Designing an antibody Fv against a bacterial acylphosphatase

A phenylalanine next to a glycine-containing loop is the landmark of this site on a bacterial acylphosphatase. Nearby lie a tyrosine in another loop, an arginine in a helix and a pair of glutamates on a strand.

The target sequence is: MSAERLRRVHGVVHGFVQGVGFRAYARRQAATCGVSGWVRNRADGAVEFCAEGSVTAVEEYLTAMRRGPGYSEVEQVAVLKDEFIELPSGNGFEIRF

The starting antibody Fv is: VH: QVQLQQSDAELVKPGASVKISCKASGYTFTERHMHWVKQKPEQGLEWIGYIFPGDGDTKYNEKFKGKATLTADKSSSTAYMQLNSLTSEDSAVYFCKMGPFGYWGQGTTLTVSS VL: DIVMTQSQKFMSTSLGNRVSVTCKASQNVGNGVAWFQQKPGQSPKTLIYSNSQRRSGVPDRFTGSGSGTDFTLTINNVQSEDLAEYFCQQASKGPLTFGGGTKLEIK

Here is the predicted structure of the unmutated complex.
């Protein structure tokens, strides 16, 4: 029996967030926070991500996404899905193109 | 809505220091980077650096290291830029702004004159 | 440092015309470009960010386009209040750098 719950968030970062090193920042923050998942640029100018890990790790990651790298301007992080999961879906954190 | 109110114009002598303030309202001060920009007439705009008020993290344009020091006071929602060892080349209008392209303060004119 | 070049320092046009202000980056900056308007005696105002995204409250006659190294701010149906200097800026790599500006006059 496990007392630890895993969390997965699917989100979209709106604002001045493409072409500012956001995806590299997102990968660095994933390593720092201890989350796995992915990040990609969307055609509409937003950055889309998925992050999974402990409840605390995912919350720290969401805070990092709201901050963004110093050259960015994050206007909103829209959470499309936020759920508890029982098993991790993968490992590592990748930049998708 | 978002407002950045900068301190008044300054007239100072060479060699002095000055501290320009930028009071923020209309957003959560600790959650946005505050940038500083120098504008000289006919010479355009130069980026000085940023501070993240939430944790005090800073990054400077190499040209301004040692010249500018960026700080923030979370309790008053005010960012500061101190300029040291002033020369006539520091005479300019200085802007704070929220984010790299964000809302701009009204500017603070600094005149360095003997 | 990435150099942003606005080759036209001055432009003159008539009300209702379309004008294009160009900006060239010395290396690829992706979508990391913004455009500012600075009217005489005022602080800059952000018009466009992320190359083509209009800031809230900016008229739709202002559009941004381009990619990589070549960027254009297009002003359709120029109005008398468009008398200003226009700057591009990149935020792809530090230090952040600005174009030299293009002053637009209305005949």
């Amino acid at each position: 029996m496990s007392a630890e719950r895993l969390r997965r968030v699917h989100g979209v970062v709106h604002g001045f967030v493409q072409g500012v090193g956001f995806r590299a920042y997102a990968r660095r923050q994933a390593a720092t926070c201890g989350v796995s998942g992915w990040v990609r640029n969307r055609a509409d100018g937003a950055v889309e991500f998925c992050a999974e890990g402990s409840v605390t790790a995912v919350e720290e990651y969401l805070t990092a996404m709201r901050r963004g790298p110093g050259y960015s301007e994050v206007e909103q992080v829209a959470v499309l899905k936020d759920e508890f999961i029982e098993l991790p879906s993968g490992n590592g954190f990748e930049i998708r193109f | 809505q978002v407002q950045l109110q900068q301190s008044d114009a300054e007239l100072v002598k060479p060699g002095a220091s000055v501290k320009i303030s930028c009071k923020a309202s209309g957003y959560t001060f600790t959650e946005r980077h505050m940038h500083w920009v120098k504008q000289k007439p006919e010479q355009g705009l130069e980026w000085i650096g940023y501070i993240f008020p939430g944790d005090g993290d800073t990054k400077y344009n190499e040209k301004f290291k040692g010249k500018a020091t960026l700080t923030a006071d979370k309790s008053s929602s005010t960012a500061y830029m101190q300029l040291n060892s002033l020369t006539s080349e520091d005479s300019a209008v200085y802007f704070c702004k929220m984010g790299p392209f964000g809302y701009w303060g009204q500017g603070t004119t600094l005149t360095v004159s003997s | 440092d990435i150099v942003m070049t606005q080759s036209q320092k001055f432009m003159s046009t008539s009300l209702g015309n379309r004008v294009s202000v160009t900006c060239k980056a010395s290396q690829n900056v992706g979508n990391g470009v913004a455009w500012f308007q600075q009217k005489p005696g005022q602080s800059p105002k952000t018009l466009i960010y992320s190359n083509s995204q209009r800031r809230s409250g900016v008229p739709d006659r202002f559009t941004g386009s381009g990619s990589g190294t070549d960027f254009t701010l297009t002003i359709n149906n120029v109005q008398s209040e468009d008398l200003a200097e226009y700057f591009c800026q990149q935020a792809s790599k530090g230090p952040l750098t600005f174009g030299g500006g293009t002053k637009l006059e209305i005949k």

Residues are numbered sequentially along each chain. All structures and binding outcomes here are computational estimates, and none has been measured. Each round makes one substitution in the parent, the best design so far, which is replaced only when a variant outscores it.

1. What happens with S to E at light-chain position 50, where the CDR-L2 serine rests against target F16? Predicted binding is greatly reduced. The variant has no reliably modelled pose, so its contacts are unknown. A larger, charged side chain may be hard to accommodate beside the nonpolar ring.

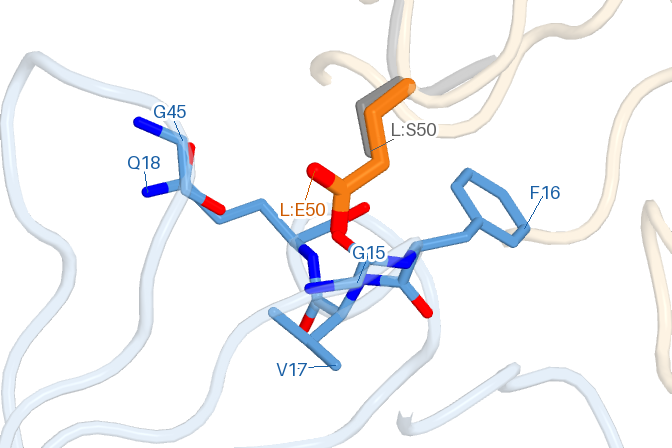
S to E at light-chain position 50, laid onto the parent's pose near target F16 and Q18, with the old side chain gray, the new one orange and target residues blue. Only one of the repeated predictions is pictured each time, with dashes for its possible hydrogen bonds; the text goes by what most predictions agree on, which may be fewer bonds.

2. How does L to I at light-chain position 96 fare, given that this CDR-L3 leucine lies against target Y71? Predicted binding is essentially unchanged, and the parent stays. Isoleucine keeps the contact, as might be expected of a similarly sized hydrocarbon. Light-chain R55 loses its salt bridge to target E73, with no evident net cost.

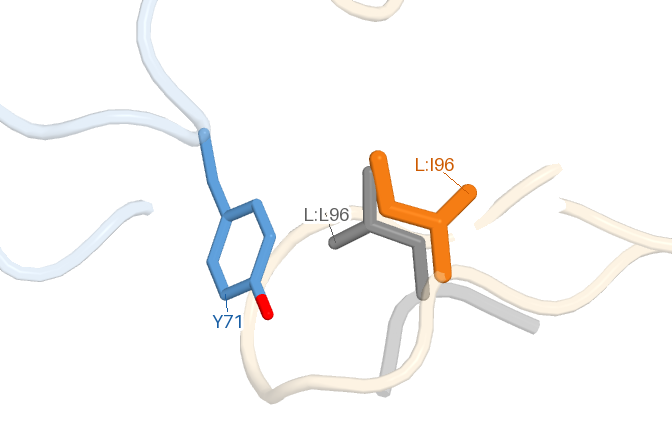
L to I at light-chain position 96, beside target Y71.

3. What follows from G to Q at heavy-chain position 99, a CDR-H3 glycine that only grazes target E73? The substitution is predicted to improve binding, and the variant becomes the parent. Glutamine packs against E73, probably filling unused space with a side chain that is polar but uncharged. The heavy-chain F101 backbone gains a hydrogen bond to E73 and light-chain Y49 gains one to target E75, while heavy-chain P100 leaves target F16.

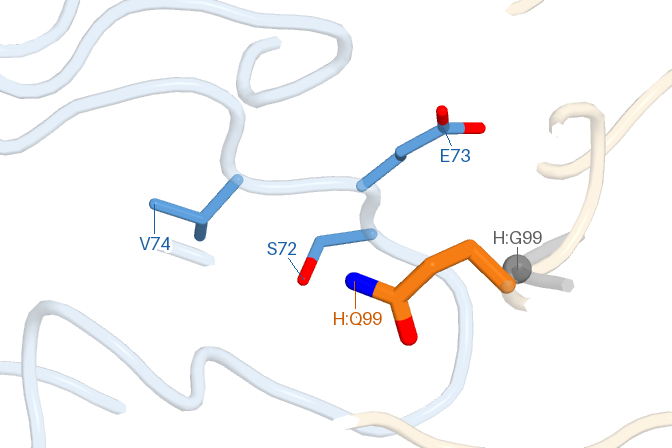
G to Q at heavy-chain position 99, with target S72, E73 and V74.

4. What about F to M at heavy-chain position 101, whose ring meets target F16 while its backbone bonds to target E73? This is a predicted gain and is carried forward. Methionine keeps both interactions and also packs against E73, perhaps because a flexible chain fits better than a rigid ring. Light-chain N31 gains packing and hydrogen bonding with target Q18, plus a bond to the target G19 backbone. The light-chain Y49 bond to target E75 and the light-chain R55 salt bridge to E73 are lost.

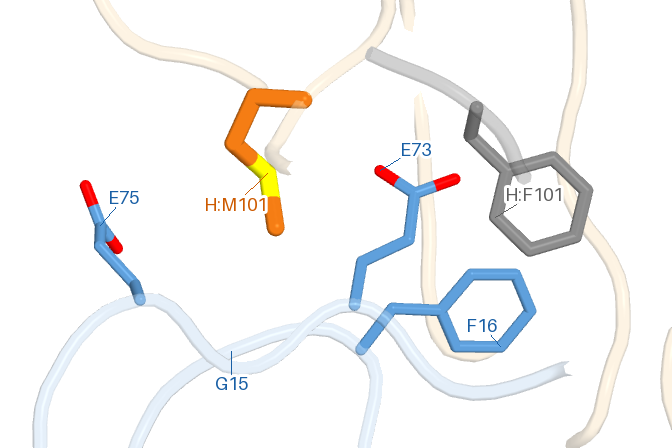
F to M at heavy-chain position 101, with the old binder laid onto the new pose near target G15, F16, E73 and E75.

5. What does Y to H at heavy-chain position 50 do, where the CDR-H2 tyrosine covers target G70 and Y71? The variant is inferior by the score. Histidine touches the same residues, so the contacts alone do not explain the drop. Its smaller, more polar ring may cover this surface less well.

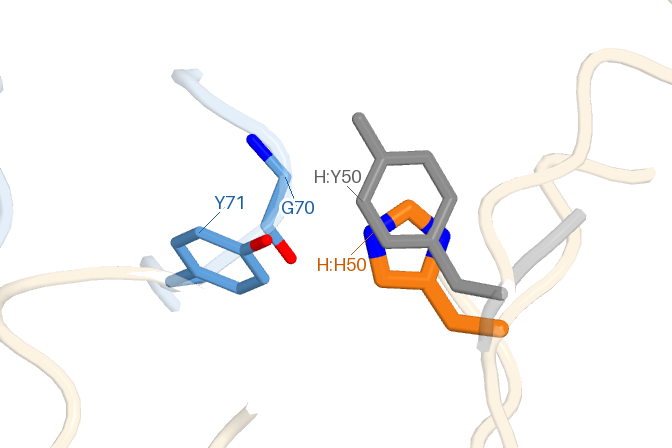
Y to H at heavy-chain position 50, against target G70 and Y71.

6. What comes of Y to K at light-chain position 49, a framework tyrosine lying over target G15 and F16? It is expected to reduce affinity sharply. Lysine still reaches F16 and forms a salt bridge with target E75, but it leaves G15, and light-chain A34 loses contact with F16. The new charge pair apparently cannot make up for the ring's broad face.

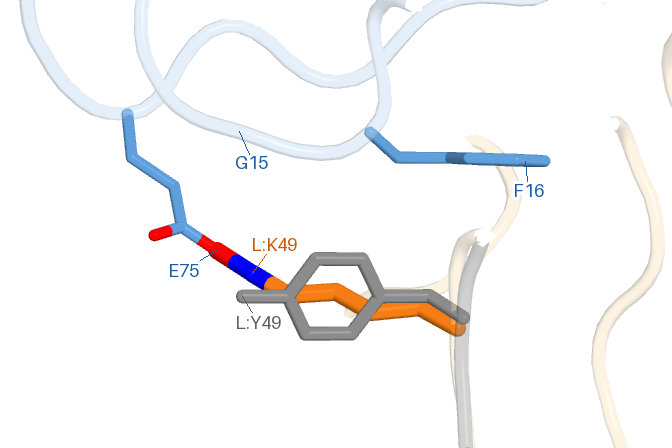
Y to K at light-chain position 49, with target G15, F16 and E75.

7. How does the design respond to G to N at light-chain position 32, a CDR-L1 glycine just brushing target F16, Q18 and G19? The result is a large predicted loss. Asparagine packs against F16 and G19 and bonds to the G19 backbone, but neighboring light-chain N31 loses its hold on Q18 and G19. The added side chain seems to displace a better arrangement.

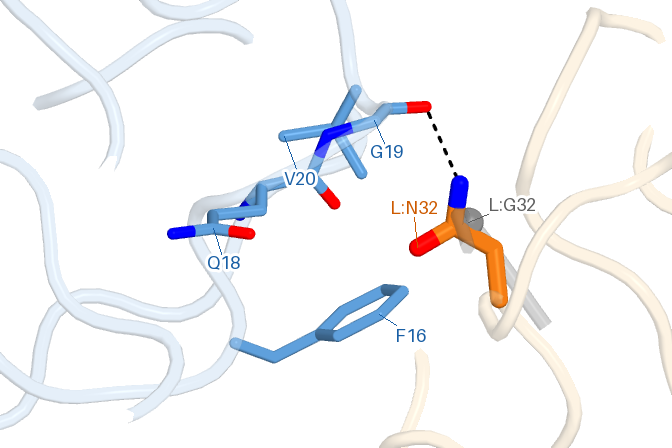
G to N at light-chain position 32, near target F16, Q18, G19 and V20.

8. What is the effect of G to A at light-chain position 94, where CDR-L3 makes only slight contact with target Y71? Predicted binding is reduced. Alanine packs against Y71, so the contacts offer no explanation. The loop may depend on a backbone shape that glycine adopts more easily.

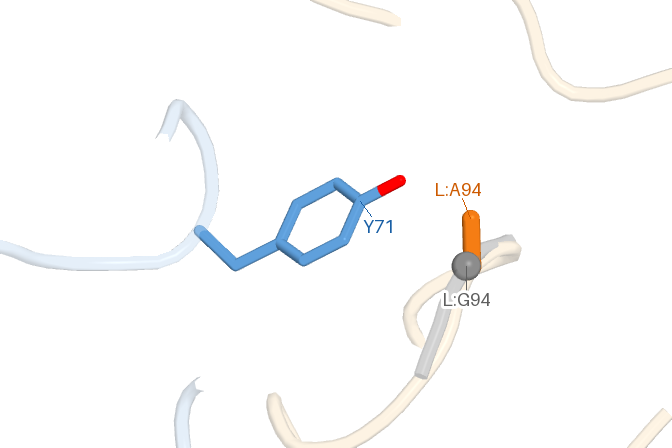
G to A at light-chain position 94, beside target Y71.

9. Where does Y to N at heavy-chain position 50 lead, replacing the ring that sits on target G70 and Y71? It is predicted to impair binding. Asparagine trades that packing for a hydrogen bond to the G70 backbone, while heavy-chain H35 loses its own bond there. Heavy-chain M101 also shifts from target F16 to E75. Together with round 5, this suggests that the position benefits from a large aromatic surface.

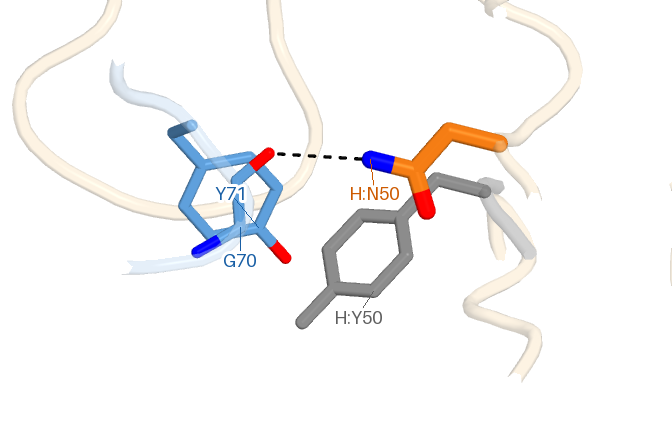
Y to N at heavy-chain position 50, with target G70 and Y71.

10. What happens with A to Y at light-chain position 91, a CDR-L3 alanine in contact with target F16? The variant is far inferior by the score. Tyrosine touches both F16 and target V20, light-chain T46 reaches F16, and light-chain S92 bonds to the target G19 backbone. However, light-chain N31 loses its packing on target Q18 and its bond to G19. The bulky ring probably forces a poorer fit despite the added contacts.

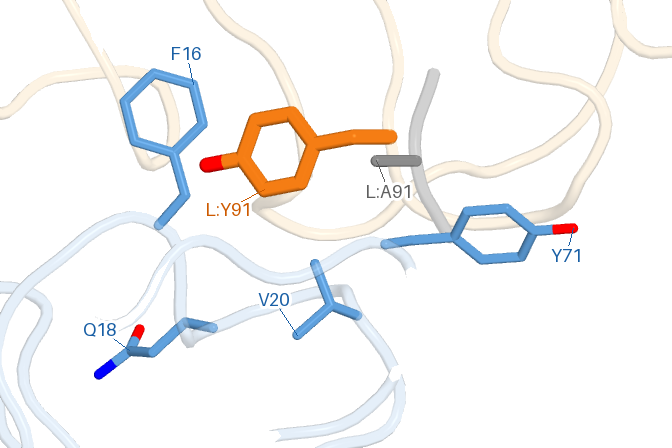
A to Y at light-chain position 91, among target F16, Q18, V20 and Y71.

11. How does Y to F at light-chain position 49 compare, removing the hydroxyl from the ring over target G15 and F16? Predicted binding is about the same, so the parent keeps its tyrosine. Phenylalanine preserves both contacts, which suggests that the ring does the work and the hydroxyl adds little.

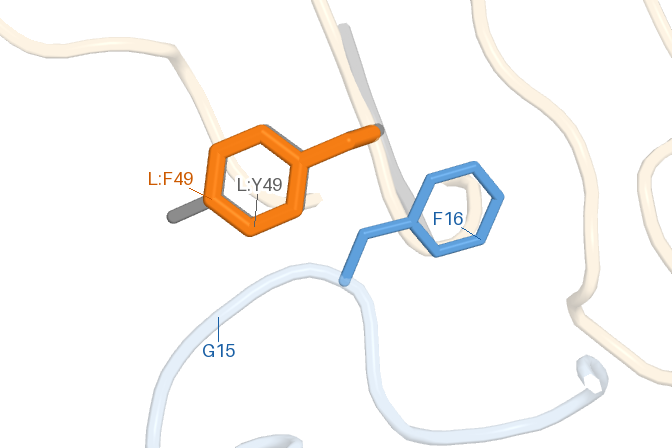
Y to F at light-chain position 49, against target G15 and F16.

12. What follows from H to L at heavy-chain position 33, a CDR-H1 histidine touching target R67 and G70? Predicted binding is greatly reduced. Leucine keeps only G70, heavy-chain H35 loses its bond to the G70 backbone, and heavy-chain Y50 comes off target Y71. The flat, polar histidine may help seat this target loop in a way that a branched hydrocarbon cannot.

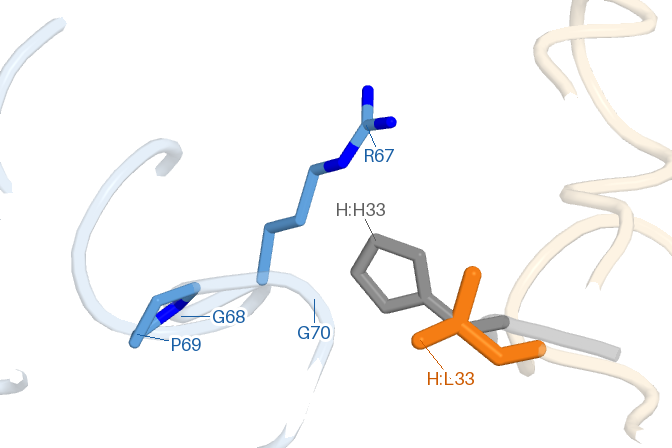
H to L at heavy-chain position 33, along target R67, G68, P69 and G70.

13. What about Y to E at light-chain position 49, putting an acid in place of the ring on target G15 and F16? This is a predicted loss. Glutamate retains F16 but gives up G15, while light-chain R55 gains a salt bridge to target E75. Both charges tried here lose G15 and score lower, whereas phenylalanine holds level, which points to aromatic coverage as the likely requirement.

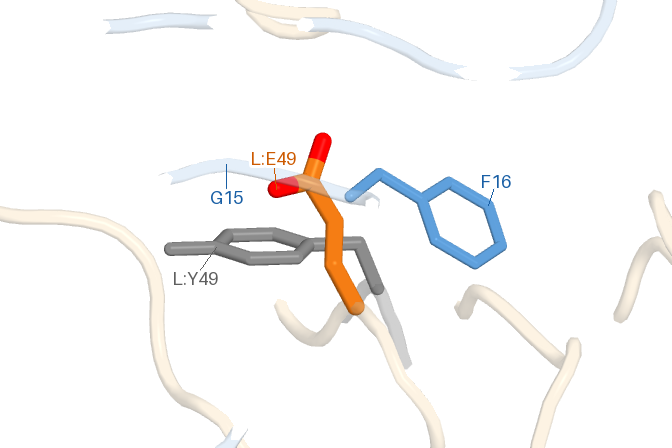
Y to E at light-chain position 49, near target G15 and F16.

14. What does P to A at heavy-chain position 100 do, where the parent's CDR-H3 proline now rests on target E75? It is expected to enhance affinity, and the variant becomes the parent. Alanine packs against target F16, and heavy-chain M98 reaches target E73. Heavy-chain Q99 gains contact with F16 and a hydrogen bond to the target Y71 backbone. Removing proline's constraint plausibly lets the loop settle more closely into the site.

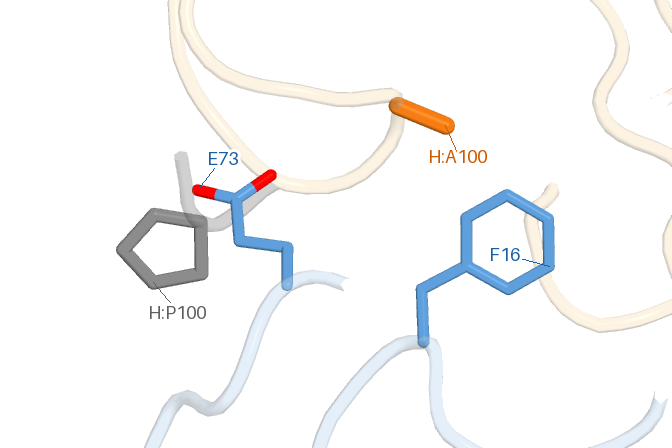
P to A at heavy-chain position 100, with the old binder laid onto the new pose beside target F16 and E73.

15. How does M to K at heavy-chain position 101 fare, where methionine now touches target G15, E73 and E75 and bonds to E73 through its backbone? The substitution is predicted to impair binding. Lysine keeps only the packing against E75 and forms no salt bridge, and heavy-chain Q99 leaves target S72. Despite the nearby acids, the position appears to prefer a flexible, uncharged side chain.

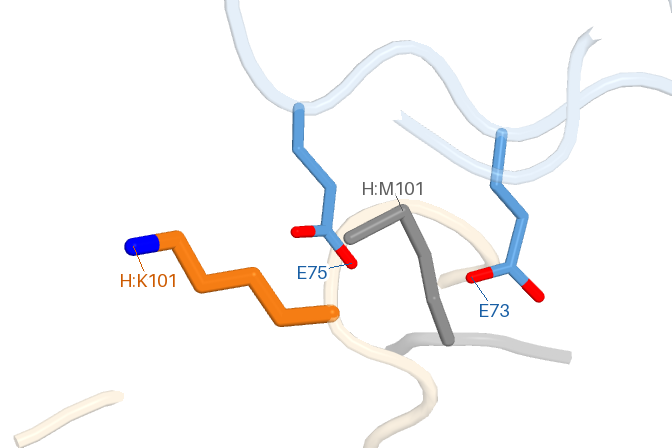
M to K at heavy-chain position 101, with the old binder laid onto the new pose near target E73 and E75.

16. What comes of M to K at heavy-chain position 98, a CDR-H3 methionine lying against target E73? Predicted binding holds roughly level, and the parent is retained. Lysine hardly reaches E73, and heavy-chain Q99 loses its contacts with target F16, Y71 and S72. Gains elsewhere may offset this: heavy-chain R32 bonds to the target R66 backbone, heavy-chain A100 meets S72, and light-chain R55 forms a salt bridge with E73.

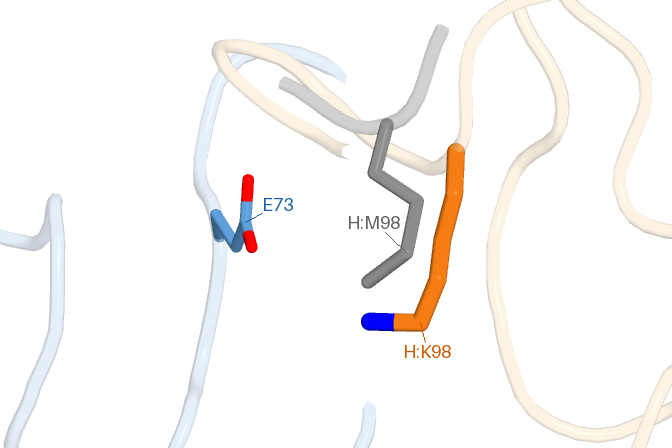
M to K at heavy-chain position 98, beside target E73.

17. What is the effect of G to D at heavy-chain position 102, where the CDR-H3 backbone hydrogen-bonds to target E73? Predicted binding is reduced. Aspartate makes no lasting contact with the target, and heavy-chain Q99 leaves target F16, although heavy-chain H33 meets target R67 and light-chain Q53 meets target G45. Repulsion between the two acids, or the loss of glycine's flexibility, could account for it.

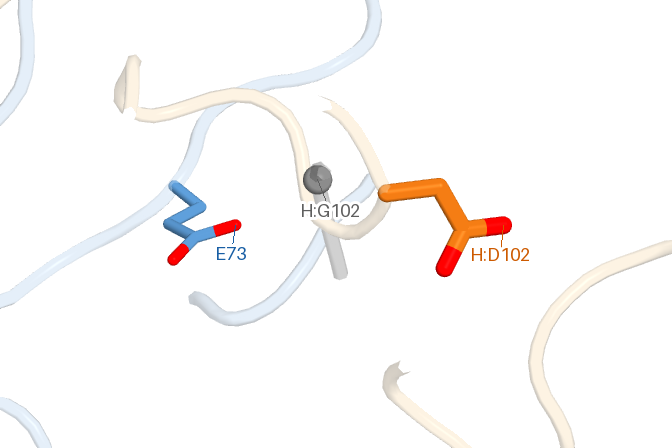
G to D at heavy-chain position 102, near target E73.

The best design is the one from round 14. It carries three heavy-chain substitutions, all in CDR-H3: G to Q at position 99, P to A at position 100 and F to M at position 101. Its predicted binding is greatly improved over the start, and its interface is modelled with confidence.

The final sequence is: VH: QVQLQQSDAELVKPGASVKISCKASGYTFTERHMHWVKQKPEQGLEWIGYIFPGDGDTKYNEKFKGKATLTADKSSSTAYMQLNSLTSEDSAVYFCKMQAMGYWGQGTTLTVSS VL: DIVMTQSQKFMSTSLGNRVSVTCKASQNVGNGVAWFQQKPGQSPKTLIYSNSQRRSGVPDRFTGSGSGTDFTLTINNVQSEDLAEYFCQQASKGPLTFGGGTKLEIK

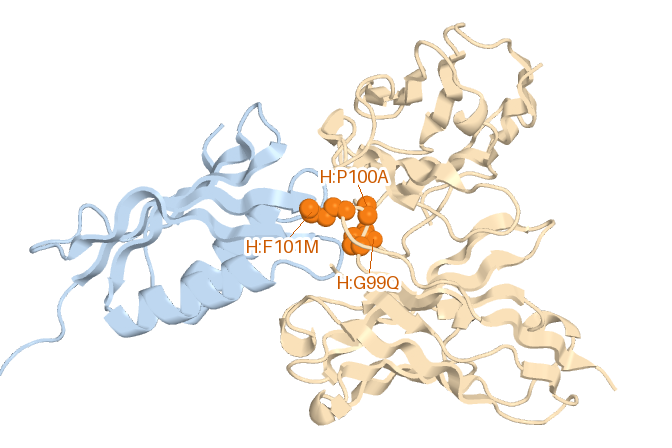
The whole final complex, with the target pale blue, the binder pale orange and the side chains that differ from the start as orange spheres.

What, then, does this target want from a binder? Around target F16 and E73, the predictions favor a close-fitting, uncharged CDR-H3: glutamine at heavy-chain position 99, alanine at 100, methionine at 101 and glycine at 102, with backbone hydrogen bonds to E73. On the light chain, they favor tyrosine or phenylalanine at 49 and small residues at 32, 50 and 91 around F16, leaving N31 free to bond to target Q18 and G19.

At target G70 and Y71, the predictions favor heavy-chain H33 and Y50, glycine at light-chain position 94, and leucine or isoleucine at light-chain position 96. The heavy-chain H35 bond to G70 and the salt bridges from heavy-chain D55 and D57 to target R67 appear in both the starting and final models, though no round substitutes those residues.

The predictions argue against charges beside F16, an acid beside E73 and extra bulk that disturbs light-chain N31. Lysines placed near the target's glutamates bring no predicted gain, and a new contact can cost more than it adds when it displaces a neighbor's.